# Roadblock/LC7 Domain-Containing Protein: Recognition by a Helical Minibinder

The target is a Roadblock/LC7 domain-containing protein from a Euryarchaeota archaeon; the sequence shown may be one domain of it.

Target sequence: MTETKGEALRNALKKVTAVHGVVGAAIVARNGLLIASELPKDVDERRLGAMTATMMGAVETAGMTLNKGSVRRVIAEVEHSTIVATGAGQKAIMVCTADNGVNLGMLMLEMEDQSAQVRAILEG

Starting binder, 64 residues: HKTREELLDEVFDLQEQIVKFAEETGKESSEIYGKVLMIIPKAFQTNDLEKIEGYIEQLKGFLQ

Computed backbone of the complex, before any changes:
Amino acid sequence: MTETKGEALRNALKKVTAVHGVVGAAIVARNGLLIASELPKDVDERRLGAMTATMMGAVETAGMTLNKGSVRRVIAEVEHSTIVATGAGQKAIMVCTADNGVNLGMLMLEMEDQSAQVRAILEG
Amino acid sequence: HKTREELLDEVFDLQEQIVKFAEETGKESSEIYGKVLMIIPKAFQTNDLEKIEGYIEQLKGFLQ
């Protein structure tokens, strides 16, 4: 039985959420629309999608303005959470939220692996 | 009249409509999506329903 694209995307997200301390993860189109999610039920997914895309676009613009190239990842620490976003190909972004105590190195490695999988699924 | 939640739902519905319209008409561009994504956060940052209605009118402009 061949895995659907939707199942493959959710499985990639589940691997990210399996990292200890990760609260949820999502795949967002760069136009701001949600593609897939593994998020707590109380999270406004549509708002998260739009805000993630806005944030990533702004950081991309800042990098280009400084002549330092394209964004690799964004790490944002807020009072009670750490938000990590990375590109997943030309059309998508992978974003996750985690407790502030998360092992950031492990999280970034897992997100690199899974965003590459997402890129392959969506572009491949 | 509409509640804030109803207006914000309309904002997201318009985002989806704009993306679909751009794809169907071949007018996809990072400039258009960038402009839309600059408007949407402003709607969430205010409790002023007239301002949100104004953002809705701006978003509707991308469907023309």

Structures and outcomes alike are computed, not measured: the effect of each swap on binding is judged in silico, by how favorably a model rates the resulting interface.

## Helix 1 beside the target's arginines and Asn31 loop

The first trial swaps Phe12 to Leu on the binder's helix 1. The variant ranks about the same as the starting design, which stays the current lead. Phe12 packs against the target's Arg46 and Arg47. Leu12 keeps only the Arg46 packing, but its backbone now hydrogen-bonds to that same arginine. The loss and the gain may roughly offset each other, since both side chains are uncharged and hydrophobic.

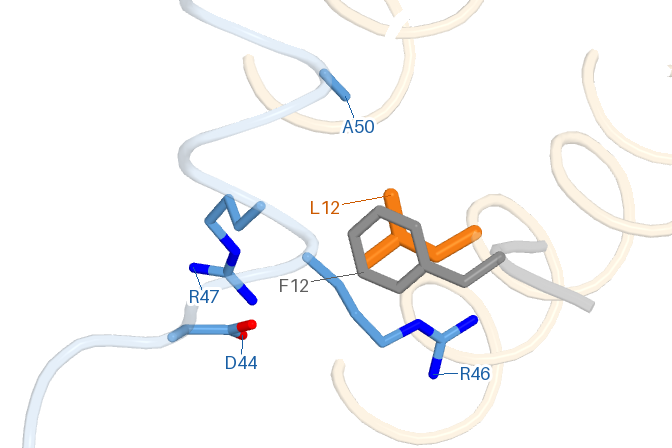
Close-up of Phe12 to Leu, with the old side chain in gray, the new one in orange and target residues, including Arg46 and Arg47, in blue. Only one of the repeated predictions is pictured each time, with dashes for its possible hydrogen bonds; some don't hold up in repeat predictions, and the text doesn't count them.

The next trial swaps Gln15 to His, about one helical turn further along helix 1. This one ranks better than the current lead and replaces it. The side chain of Gln15 hydrogen-bonds to the backbone of the target's Asn31 and packs on Leu33. His15 does both and also packs on the target's Gly32. Elsewhere, the binder's Asp9 gains a salt bridge with the target's Arg46. A plausible reading is that the ring of histidine adds contact surface while staying polar enough to keep the hydrogen bond.

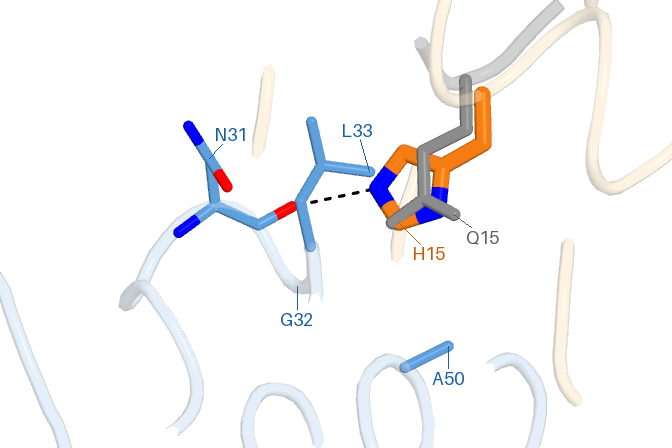
Close-up of Gln15 to His near the target's Asn31, Gly32 and Leu33.

The third trial swaps Asp9 to Trp, near the beginning of helix 1. The calculation strongly disfavors it, and the current lead is kept. In that lead, Asp9 forms a salt bridge with the target's Arg46. With Trp9 the model settles on no dependable placement, so there are no new contacts to read. Tryptophan is much larger than aspartate as well as uncharged, and its bulk may be what this position cannot accommodate.

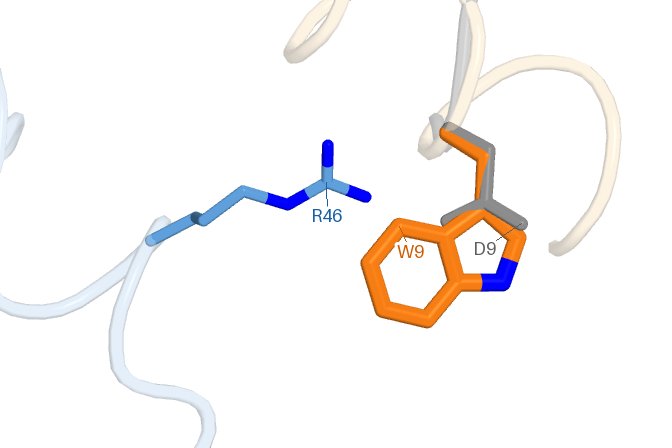
Close-up of Asp9 to Trp beside the target's Arg46, with the variant laid onto the earlier design's pose.

Position 12 returns in the fourth trial, now as Phe12 to Lys. The variant ranks far worse, so the current lead stands. Phe12 lies against the target's Arg46 and Arg47, and the model gives no trustworthy arrangement once lysine takes its place. The likely problem is charge: lysine brings a positive group to a spot already lined by two positive arginines.

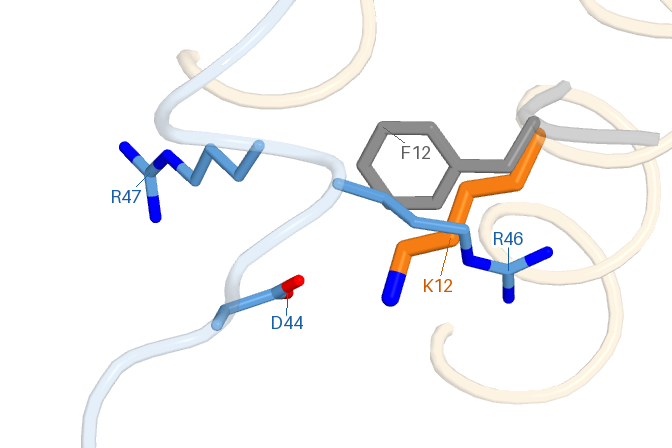
Close-up of Phe12 to Lys near the target's Arg46 and Arg47, with the variant laid onto the earlier design's pose.

The fifth trial swaps Phe12 to Trp at the same site. The modelled interface deteriorates badly, and the current lead is unchanged. Phe12's packing on the target's Arg46 and Arg47 has no reliable counterpart in the variant, whose pose is uncertain. Tryptophan is hydrophobic and aromatic like phenylalanine but larger, so size is the natural suspect. That fits the earlier result with the smaller leucine, which is tolerated here.

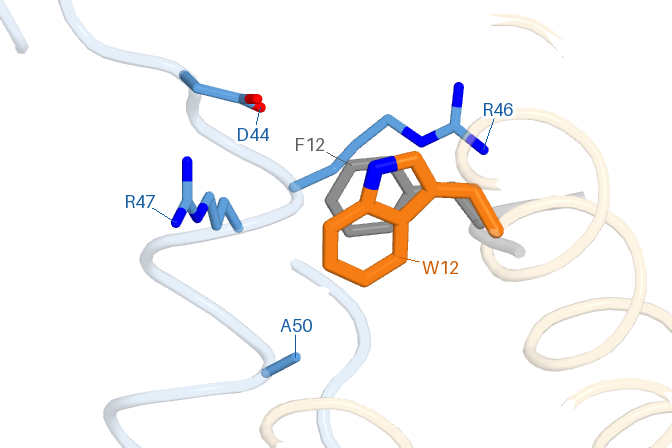
Close-up of Phe12 to Trp near the target's Arg46, Arg47 and Ala50.

## Leu37 on helix 2

The sixth trial swaps Leu37 to Phe, midway along the binder's helix 2. It is predicted to bind far more weakly than the current lead, which is retained. Leu37 packs on the target's Asn31, Ala50 and Ala53, and its backbone hydrogen-bonds to Thr54. For Phe37 the model offers no pose firm enough to interpret. Phenylalanine is also hydrophobic but bulkier, which suggests that the space beside the two alanines is limited.

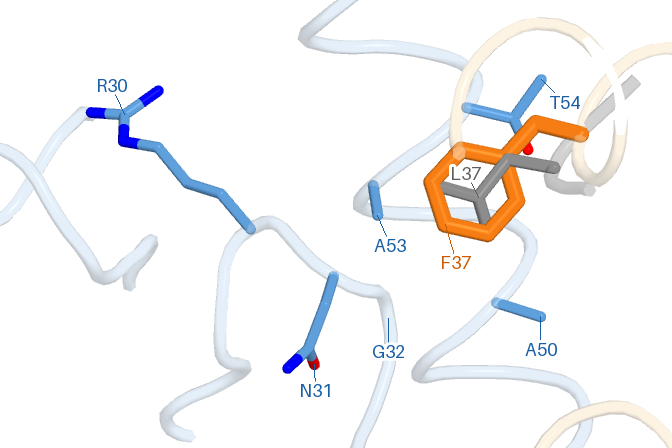
Close-up of Leu37 to Phe near the target's Asn31, Ala50, Ala53 and Thr54.

## Helix 1 at positions 15 and 16

The seventh trial swaps His15 to Phe. The variant ranks far worse, and histidine stays in the current lead. His15 hydrogen-bonds through its side chain to the backbone of the target's Asn31 while packing on Gly32 and Leu33. The model cannot place the phenylalanine variant with confidence. Phenylalanine keeps an aromatic ring but cannot form a side-chain hydrogen bond, so the lost polarity is a reasonable explanation.

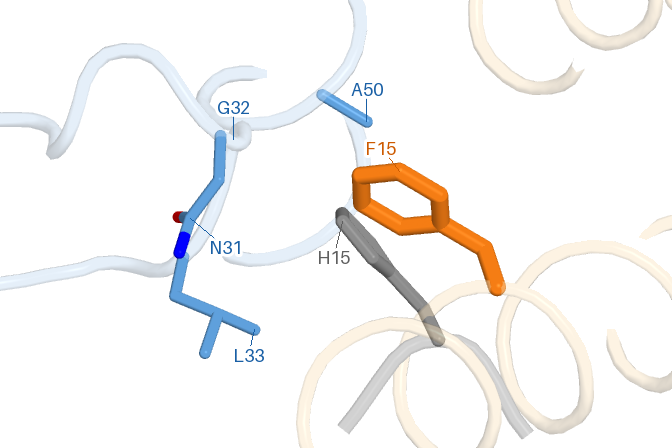
Close-up of His15 to Phe near the target's Asn31, Gly32 and Leu33.

In the eighth trial, the neighboring Glu16 is swapped to Ser. The change is expected to hurt, and the current lead carries on. Glu16 makes only marginal contact with the target's Leu33 and Arg46 in this lead, though in the starting design it forms a salt bridge with Arg46. The serine variant yields no settled pose. Serine is small and uncharged, so the loss of a negative charge near Arg46 may contribute.

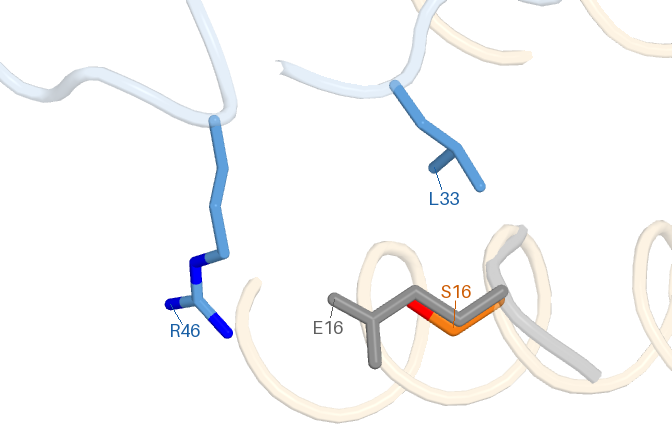
Close-up of Glu16 to Ser near the target's Leu33 and Arg46.

The ninth trial swaps the same residue, Glu16, to Phe. It too ranks worse than the current lead, which does not change. The glutamate's slight contacts with the target's Leu33 and Arg46 are again replaced by an uncertain arrangement. Phenylalanine is large where serine is small, yet neither is favored. What the two share is the absence of glutamate's negative charge, which fits the same inference.

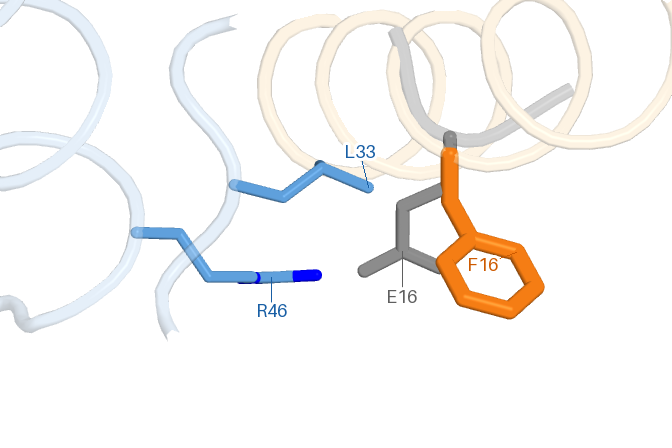
Close-up of Glu16 to Phe near the target's Leu33 and Arg46.

## Helix 2 along the target's helix

The tenth trial swaps Phe44 to Leu, toward the end of helix 2. The modelled interface improves by a large margin, and the variant becomes the current lead. Both side chains pack on the target's Arg47 and Met51, so the contacts at position 44 itself do not explain the gain. The differences lie elsewhere: the backbone of Phe12 gains a hydrogen bond to the target's Arg46, and Ile40 now packs on Ala50. The smaller leucine may let these neighboring parts of the binder sit closer, though that is only an inference.

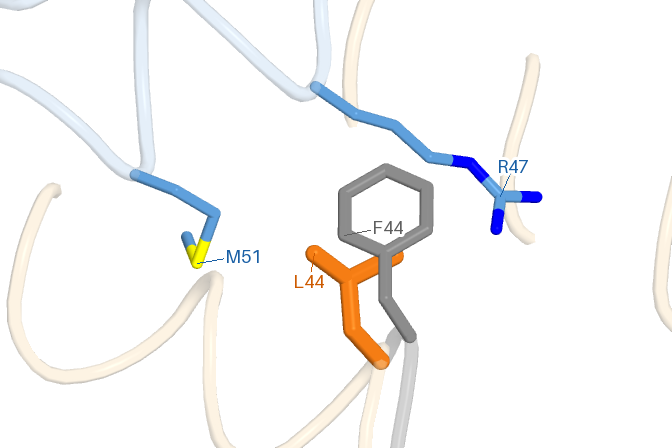
Close-up of Phe44 to Leu near the target's Arg47 and Met51.

The eleventh trial swaps Pro41 to Phe, about one turn before position 44. It ranks better and is carried forward as the current lead. Proline and phenylalanine both pack on the target's Met51. Meanwhile, Leu37 loses its packing on Ala53 and its backbone hydrogen bond to Thr54, and Ile40 loses its packing on Ala50. On a simple tally of contacts, this swap should not help. Phenylalanine's larger hydrophobic surface against Met51 may compensate, but the listed contacts leave the improvement largely unexplained.

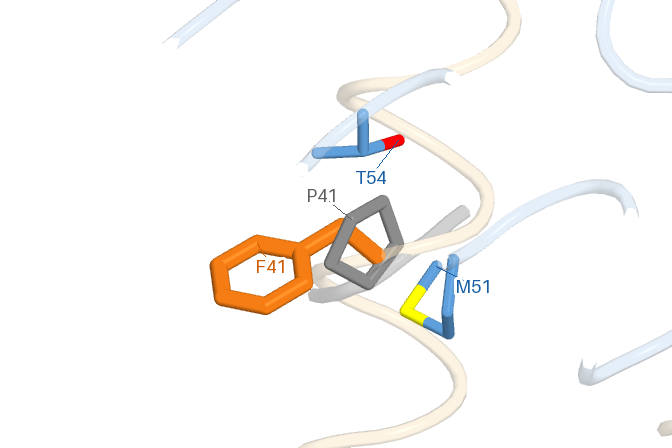
Close-up of Pro41 to Phe near the target's Met51 and Thr54.

The twelfth trial swaps Leu37 to Asn. The calculation disfavors it heavily, and leucine remains in the current lead. Leu37 now packs on the target's Asn31 and Ala50. Asn37 has only faint contact with Arg30, Asn31, Gly32, Ala53 and Thr54: more residues are grazed, but none is held firmly. Asparagine is polar, and it probably cannot replace leucine's hydrophobic packing.

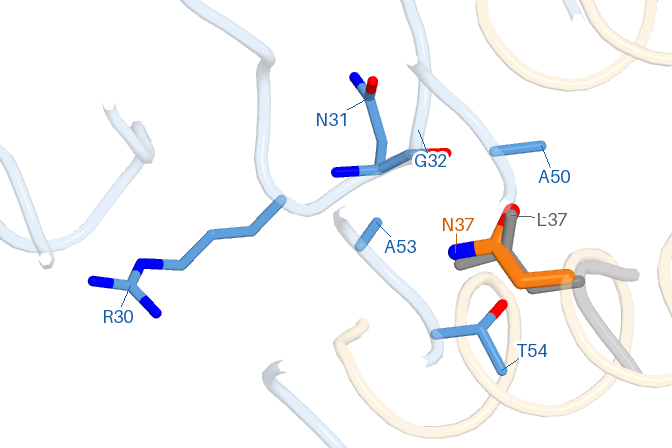
Close-up of Leu37 to Asn near the target's Asn31, Ala50, Ala53 and Thr54.

The thirteenth trial swaps Tyr33 to Pro, earlier on helix 2. The variant ranks worse, leaving the current lead in place. Both residues pack on the target's Asn31, so the kind of contact recorded does not account for the drop. Tyrosine has a much larger, aromatic side chain, and losing that surface may be part of the cost.

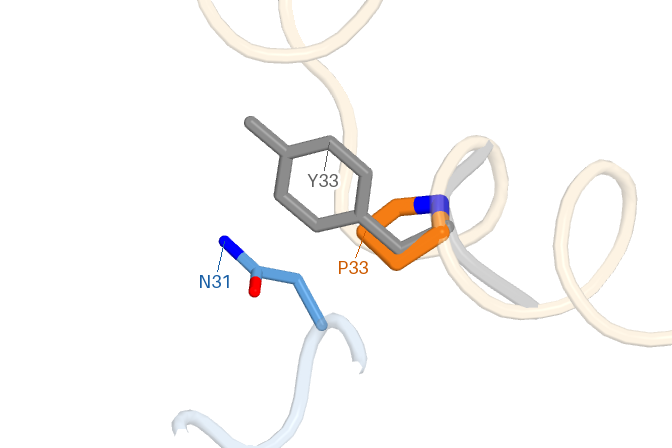
Close-up of Tyr33 to Pro beside the target's Asn31.

## From the interface to its surroundings

The fourteenth trial swaps Lys20 to Arg on helix 1. There is no real change in rank, and the current lead is kept. Neither side chain holds a steady contact with the target. Both are also positively charged, so a near-neutral prediction is unsurprising.

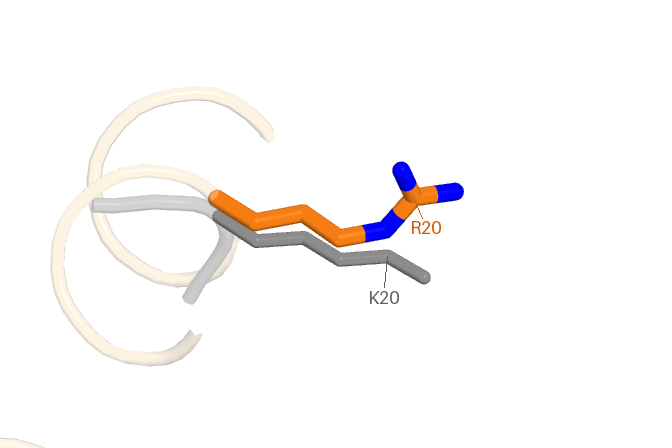
Close-up of Lys20 to Arg, with no target residue close enough to be drawn.

The fifteenth trial returns to Asp9, this time swapping it to Gly. The variant ranks level with the current lead, which is not replaced. Asp9's salt bridge with the target's Arg46 gives way to a glancing touch from Gly9. The prediction therefore seems to depend little on this particular salt bridge. That supports bulk, rather than missing charge, as the trouble with tryptophan at the same position.

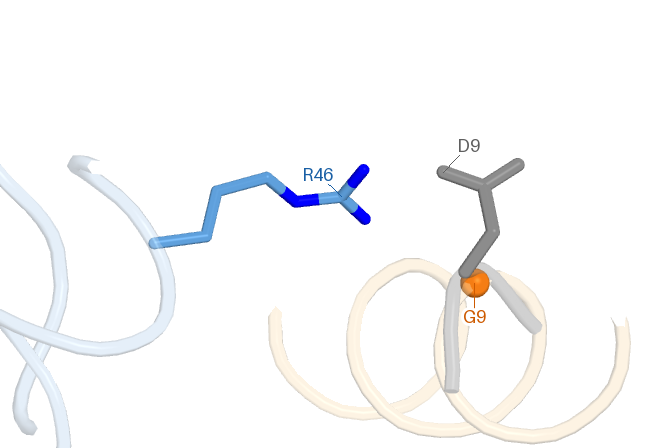
Close-up of Asp9 to Gly beside the target's Arg46.

The sixteenth trial swaps Gly54 to Met on helix 3. The calculation sees little difference, and the current lead stays. Neither residue has a lasting contact with the target. Methionine is far larger than glycine, but here the added side chain makes no steady contact across the interface.

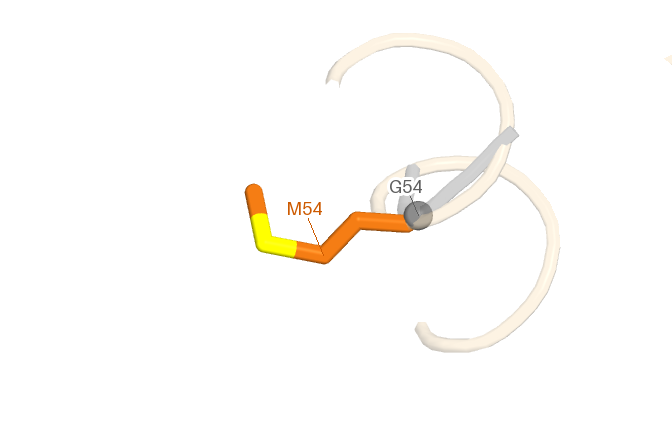
Close-up of Gly54 to Met, with no target residue close enough to be drawn.

The seventeenth trial swaps Gln45 to Arg on helix 2. It is expected neither to help nor to hurt appreciably, so the current lead continues. Although position 45 adjoins Leu44 in sequence, neither glutamine nor arginine contacts the target steadily. The added positive charge probably lies too far from the target to matter much.

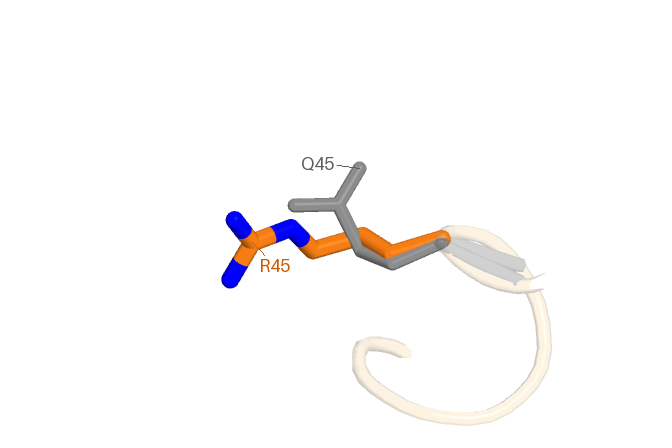
Close-up of Gln45 to Arg, with no target residue close enough to be drawn.

## Met51 and the loop at Leu33

The eighteenth trial swaps Leu44 to His. The two designs rank about equally, and the current lead keeps its leucine. His44 still packs on the target's Arg47 and Met51, and adds a hydrogen bond to Arg47. Leu37 also regains packing on Ala53, but Phe41 loses its packing on Met51. These gains and losses may cancel, which would explain why an extra hydrogen bond brings no predicted advantage.

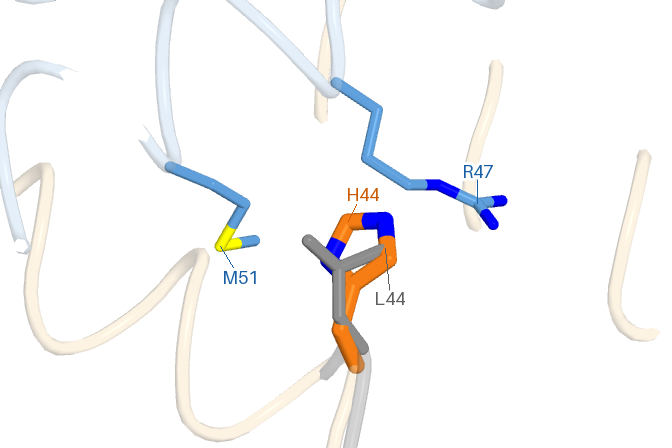
Close-up of Leu44 to His near the target's Arg47 and Met51.

The nineteenth trial swaps Val19 to Leu on helix 1. The variant is predicted to bind far more weakly, and the current lead is retained. Valine and leucine both pack on the target's Asn31 and Leu33, but with leucine in place the nearby His15 loses its packing on Leu33. Leucine is only slightly larger than valine, yet that extra size may be enough to disturb its neighbor.

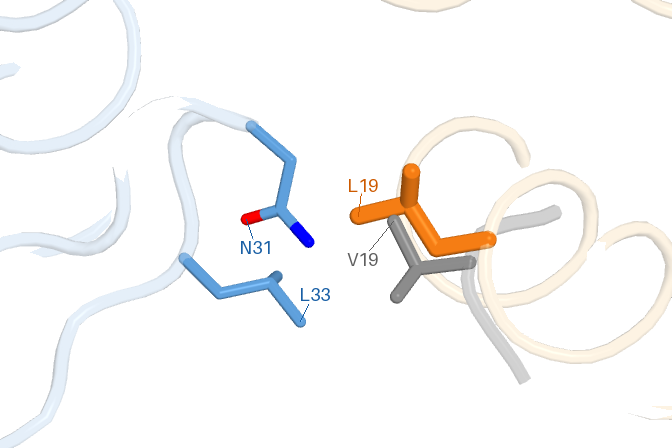
Close-up of Val19 to Leu near the target's Asn31 and Leu33.

## The final design

The overall best is the lead established by Pro41 to Phe. It carries three swaps relative to the start, Gln15 to His, Phe44 to Leu and Pro41 to Phe, and ranks far better than the starting design, with a confidently predicted interface.

Final binder: HKTREELLDEVFDLHEQIVKFAEETGKESSEIYGKVLMIIFKALQTNDLEKIEGYIEQLKGFLQ

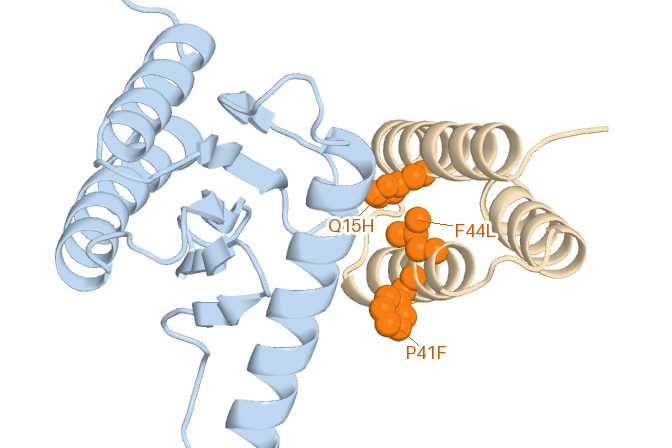
The whole final complex, with the target in pale blue, the binder in pale orange and the side chains that differ from the start, at positions 15, 41 and 44, as orange spheres.

## What this target wants from a binder

The predictions favor two binder helices that together cover the target's Asn31 to Leu33 loop and the helical stretch from Arg46 to Met51.

On helix 1, position 12 suits an uncharged hydrophobic side chain of moderate size: Phe and Leu rank alike, while Lys and Trp fall far behind. Position 15 calls for a side chain that can both hydrogen-bond to the backbone of Asn31 and pack on the loop; His ranks above Gln, and Phe does poorly. Glu is preferred to Ser or Phe at position 16, consistent with a negative charge near Arg46. Val is preferred to Leu at position 19, where even a small increase in size appears costly. Position 9 tolerates Asp or Gly but not Trp. Asp13 also forms a salt bridge with Arg46 in the final model, but no trial tests it.

On helix 2, position 37 wants Leu: bulkier Phe and polar Asn both rank far worse. Tyr is favored over Pro at position 33, and Phe over Pro at position 41, each on the evidence of a single swap. At position 44, Leu ranks far above Phe and about level with His, so a moderate size seems to matter more than strict hydrophobicity.

What to avoid, then, is a positive charge at position 12, beside Arg46 and Arg47, and oversized side chains at positions 9, 12, 19 and 37. Positions 20, 45 and 54, away from steady contact, look permissive, though each has been tried with only one replacement. Counting contacts is not enough either: the swaps at 41 and 44 rank better for reasons the contacts only partly reveal.